The surface this binder covers on bacterial 7-alpha-hydroxysteroid dehydrogenase is built largely from helices, with a glycine-rich loop near the start of the chain and a few residues from strands and other loops. The binder is a nanobody of 120 residues, and both chains are numbered sequentially, with no antibody numbering scheme. Every structure and binding effect here is computed rather than measured, and may be mistaken.

The target sequence is: MLEGGGGRESPDQISVDTIERDFHLNVFAAWRLCQLVAPHMNKAGYGSIINISSMSSINKSPAMSGYASSKAALNHMVANLAHDFGPNIRINAVGPGAIRTAALEKVLKPEIEKRMLSHTPLQRLGEPEDIARAVLFFASPISSWISGQTLFVNGGGVQTLD

The starting nanobody is: EVQLVESGGGVVQPGGSLRLSCAASGFTVSDAIMSWVRQAPGKGPEWVSSIHPLVDLTLYADSVKGRFTISRDNSKNTLYLQMNSLRPEDTALYYCAKEALYGFSYLKYSSQGTLVTVSS

We begin with two swaps in the binder, S to P at position 105 and K to D at position 108. The starting design has no reliable placement on the target, so the old residues have no contacts to describe. How would you rate the pair: helpful, harmful or neutral? Helpful, by prediction, and this variant becomes the running best. P105 rests against the target's M64 and Y67, and D108 against its A103. Proline may stiffen the binder's loop, but we cannot credit either swap alone.

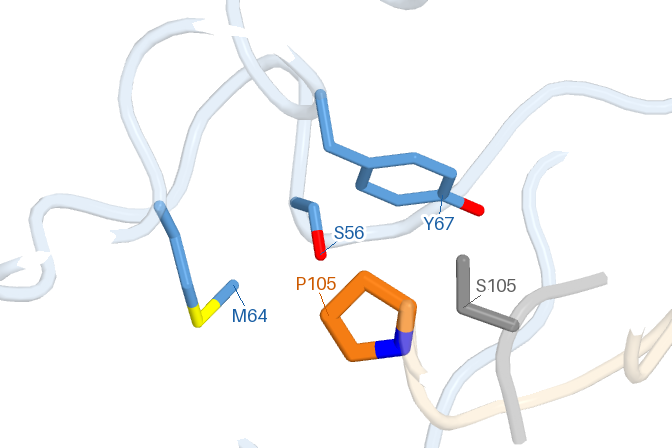
S to P at position 105 near target M64 and Y67, with the old binder overlaid on the new pose, the old side chain gray, the new one orange and target residues blue. Throughout, dashed lines are the polar contacts of just the one model drawn; the text follows the consensus of the predictions, so the two can differ.

The binder's H52 lies against the target's A29. Can H to I at position 52 be regarded as beneficial? No, it is predicted to be highly detrimental, and we keep histidine. The binder can no longer be placed with confidence, which suggests that a branched hydrocarbon is a poor substitute for this flat, polar ring.

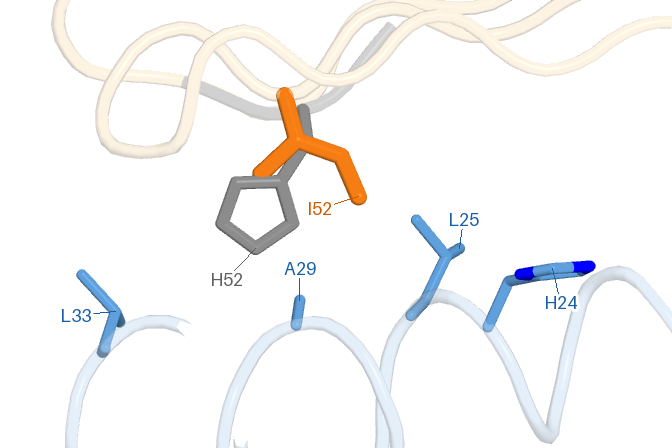
H to I at position 52, beside target H24, L25, A29 and L33.

Now take Y to F at position 102 with F to G at position 104. The tyrosine touches the target's P96, I99, P128 and I131, and the old phenylalanine its M116 and L161. Can you tell me whether predicted binding gets better or worse? Most likely neither, so the running best stands. The pose shifts, F102 keeps the tyrosine's partners and adds target I52, and G104 makes a backbone hydrogen bond to target Y67. Gains and losses may cancel.

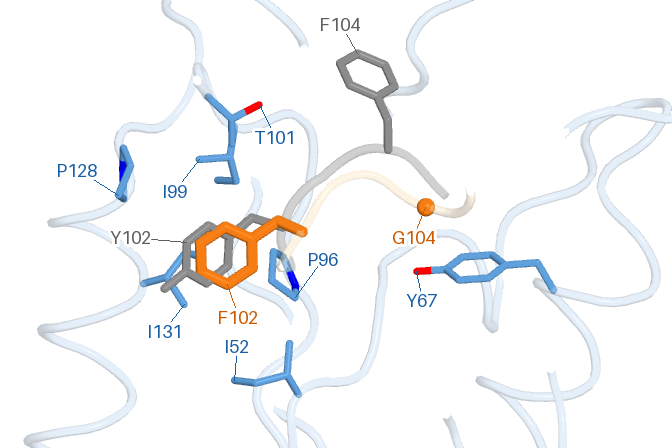
Y to F at position 102 and F to G at position 104, among target I52, Y67, P96, I99, P128 and I131.

The binder's G103 only grazes the target's S54 and the stretch from P96 to I99. Does G to Y at position 103 help, hurt or do neither? The prediction is neutral, and glycine stays. In a shifted pose, the tyrosine meets target M55, G97, A98, Q159 and T160, with hydrogen bonds from its backbone to S54 and to the backbone of Q159. However, the binder's Y102 loses target P128, which may offset those additions.

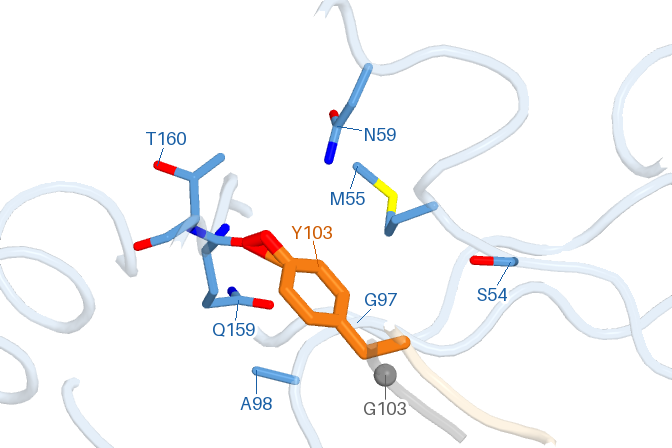
G to Y at position 103, with target S54, M55, G97, A98, Q159 and T160.

The binder's D108 sits against the target's A103. Is D to E at position 108 beneficial? No, it is computed to be inconsequential, and we leave it behind. Glutamate keeps the charge and only brushes A103, so close packing here probably matters little.

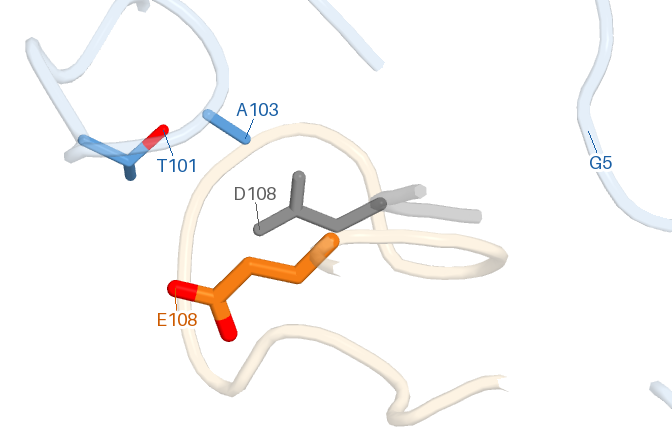
D to E at position 108, near target G5, T101 and A103.

Return to the binder's histidine beside target A29. Is binding better or worse with H to L at position 52? Far worse, the prediction says, and the swap is dropped. Again no dependable pose emerges. Leucine branches differently from isoleucine yet fares as badly, so hydrophobicity alone seems insufficient here.

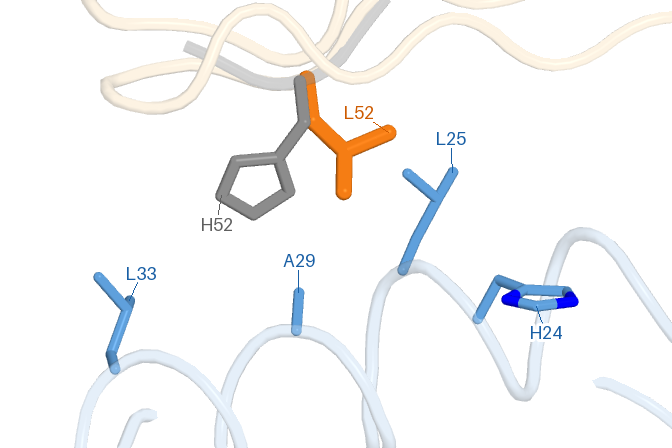
H to L at position 52, overlaid on the earlier pose beside target H24, L25, A29 and L33.

The binder's L59 nestles against R21, H24 and L25 on a target helix. How do you rate L to K at position 59? It hurts predicted binding badly, so leucine remains. The variant finds no convincing placement, plausibly because lysine gives up compact nonpolar packing and brings a positive charge toward the target's R21.

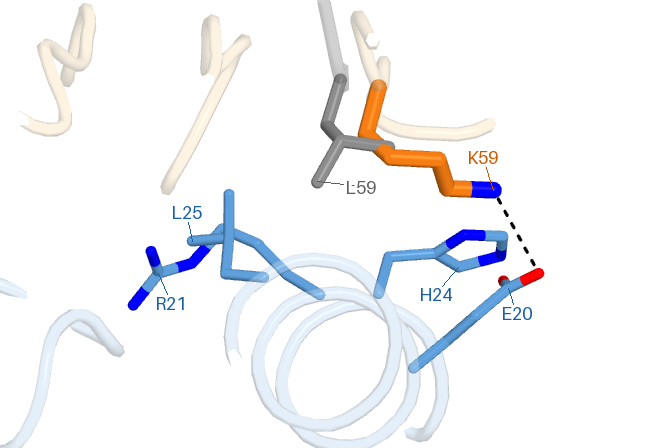
L to K at position 59, facing target E20, R21, H24 and L25.

Can L to Q at position 59, replacing the same leucine against the same helix, be considered beneficial? No, it is predicted to be detrimental, though less so than lysine, and is set aside. The pose is again uncertain. Since glutamine is uncharged, repulsion cannot be the whole story, and the site appears to prefer a nonpolar side chain.

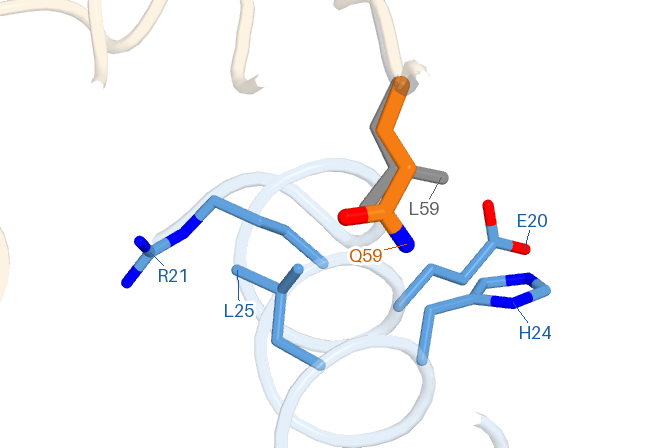
L to Q at position 59, overlaid on the earlier pose with target E20, R21, H24 and L25.

The binder's S50 makes only glancing contact with the target's R21 and L25. Would you expect better or worse binding from S to M at position 50? Worse, as modelled, so we keep serine. Methionine finds no consistent partner, the pose moves, and the binder's L59 loses target L25. The larger side chain may crowd its neighbors.

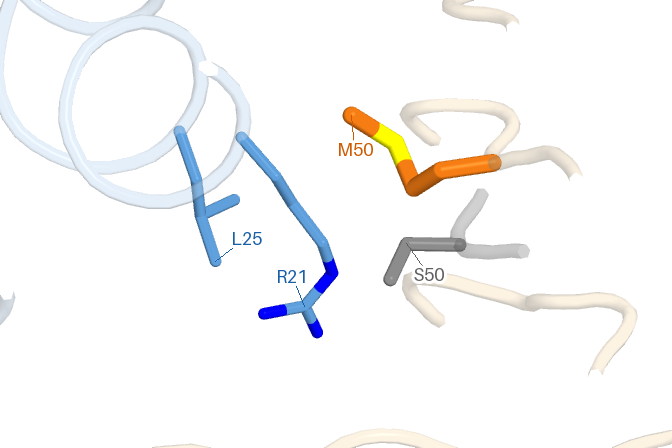
S to M at position 50, near target R21 and L25.

Another binder serine, S35, just reaches the target's R21. Does S to Y at position 35 help, hurt or change nothing? It hurts greatly in the prediction and is not kept. No trustworthy pose remains, perhaps because there is too little room for an aromatic ring.

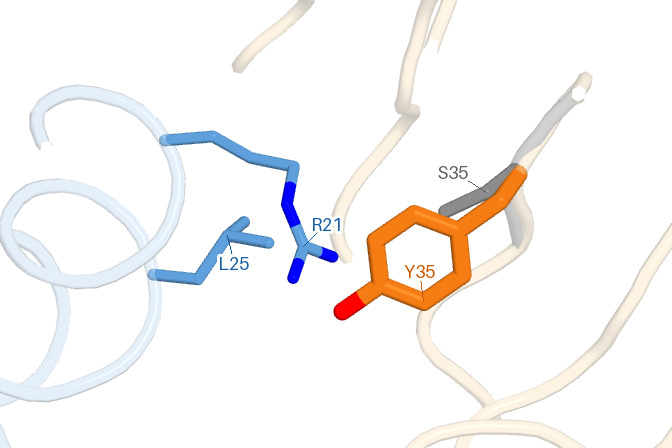
S to Y at position 35, overlaid on the earlier pose near target R21 and L25.

In the running best, Y106 has no consistent contact with the target. Is there a benefit in Y to A at position 106? No, predicted binding is about the same, and tyrosine stays. Alanine has no lasting partner either, which fits a side chain contributing little in this pose.

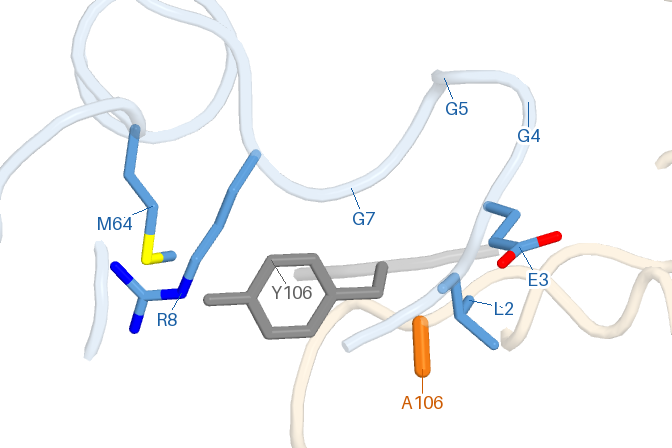
Y to A at position 106, with target L2, E3, G4, G5, G7, R8 and M64.

Consider H to W at position 52 together with G to L at position 103. The histidine touches target A29, while the glycine skims target S54 and P96 through I99. Can you say which way binding goes? The prediction is far worse, and neither swap is retained. There is no reliable pose to inspect. The earlier variants make the loss of histidine the likelier cause, but this pair cannot settle that.

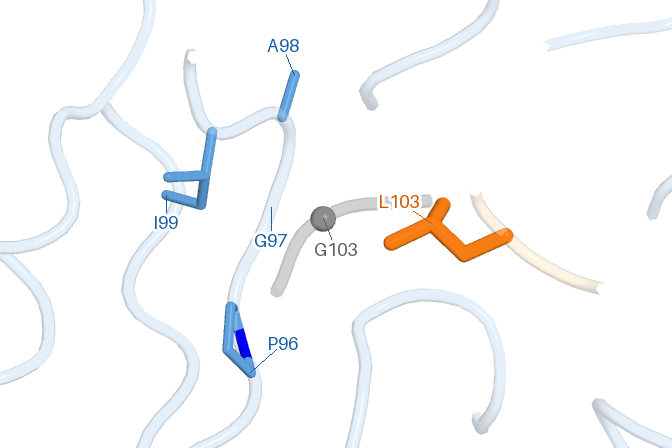
G to L at position 103, overlaid on the earlier pose beside target P96, G97, A98 and I99.

The binder's L57 leans on the target's H24. What is your rating of L to I at position 57? Neutral, by computation, so the running best is unchanged. Isoleucine touches target A29 instead, apparently trading one contact for another of similar worth.

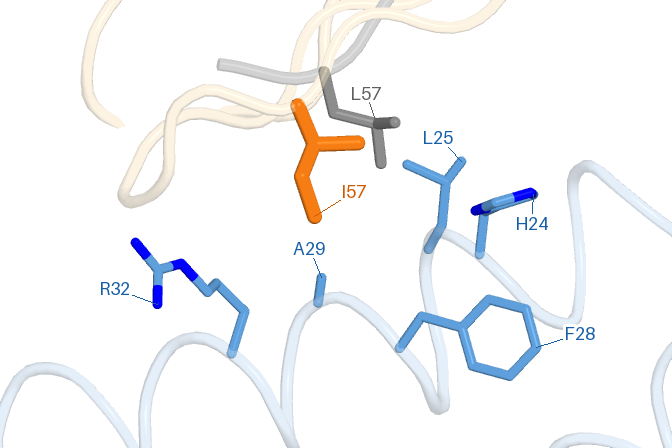
L to I at position 57, alongside target H24, F28 and A29.

The binder's L107 lightly brushes the target's G4, G5, G6 and R21. Can L to Y at position 107 be regarded as beneficial? Yes, predicted binding improves, and this is the new running best. Tyrosine lies against target G4 and G5 and hydrogen bonds to the backbone of G5. Glycines leave their backbone exposed, which probably suits a flat ring with a polar tip. Elsewhere, the binder's Y102 gains target I52, and its Y109 gains target A102.

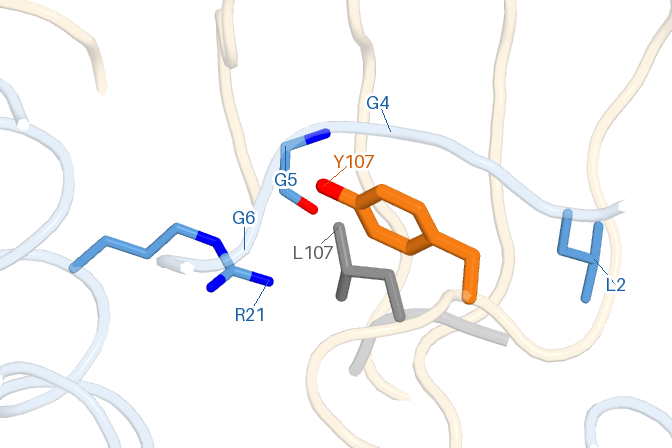
L to Y at position 107, by target G4, G5, G6 and R21.

The binder's Y102 now contacts the target's I52, P96, I99, T101, P128 and I131. Does binding get better or worse with Y to L at position 102? Better, as predicted, and we carry it forward. Leucine keeps only P128 and I131, so its own contacts do not explain the gain. However, the binder's Y106 now hydrogen bonds to target D22 and rests on target Y67. The smaller residue may let the loop settle differently.

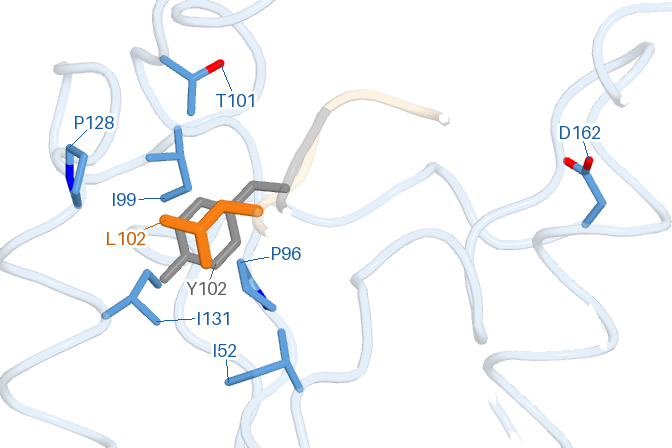
Y to L at position 102, among target I52, P96, I99, T101, P128 and I131.

The binder's L57 still touches target H24. Does L to M at position 57 help, hurt or do neither? It helps predicted binding and joins the running best. Methionine keeps H24 and adds the target's F28 and A29. Its longer, flexible chain seems to span a patch that leucine and isoleucine each cover only partly.

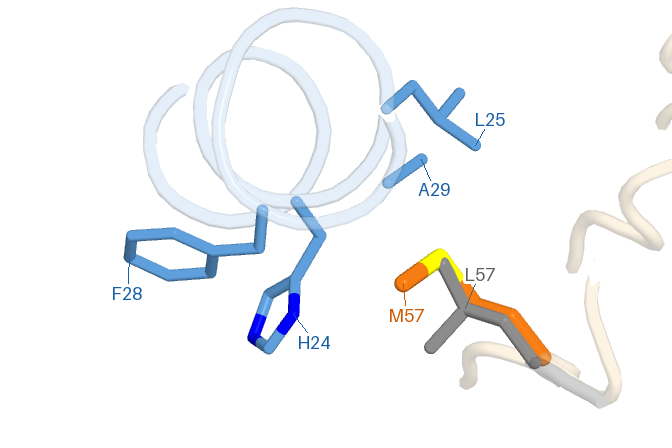
L to M at position 57, alongside target H24, L25, F28 and A29.

That variant is the best overall, carrying M57, L102, P105, Y107 and D108. It is predicted to bind far better than the start, although confidence in its modelled interface is only moderate.

Its sequence is: EVQLVESGGGVVQPGGSLRLSCAASGFTVSDAIMSWVRQAPGKGPEWVSSIHPLVDMTLYADSVKGRFTISRDNSKNTLYLQMNSLRPEDTALYYCAKEALLGFPYYDYSSQGTLVTVSS

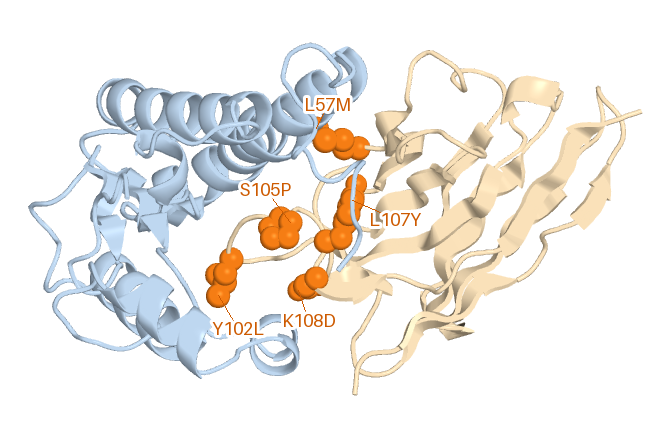
The whole final complex, with the target pale blue, the binder pale orange and side chains that differ from the start as orange spheres.

So what does this target want? Along its helical surface from D17 to L33, the predictions favor mostly nonpolar binder side chains, notably methionine at 57 and leucine at 59, with histidine preserved at 52. The binder's I33, W47, L54 and V55 also pack there, and its E99 forms a salt bridge with target R21, though no variant tests these.

In the binder's long loop, the predictions favor leucine at 102 against target P128 and I131, while the aromatic F104 and Y106 cover the target's glycine-rich loop and Y67. They also favor tyrosine at 107 and the pairing of P105 with D108, although none of these three is among the final model's main contacts. They argue against aliphatic replacements at binder position 52, polar or positive side chains at 59, and bulk in place of the small serines at 35 and 50.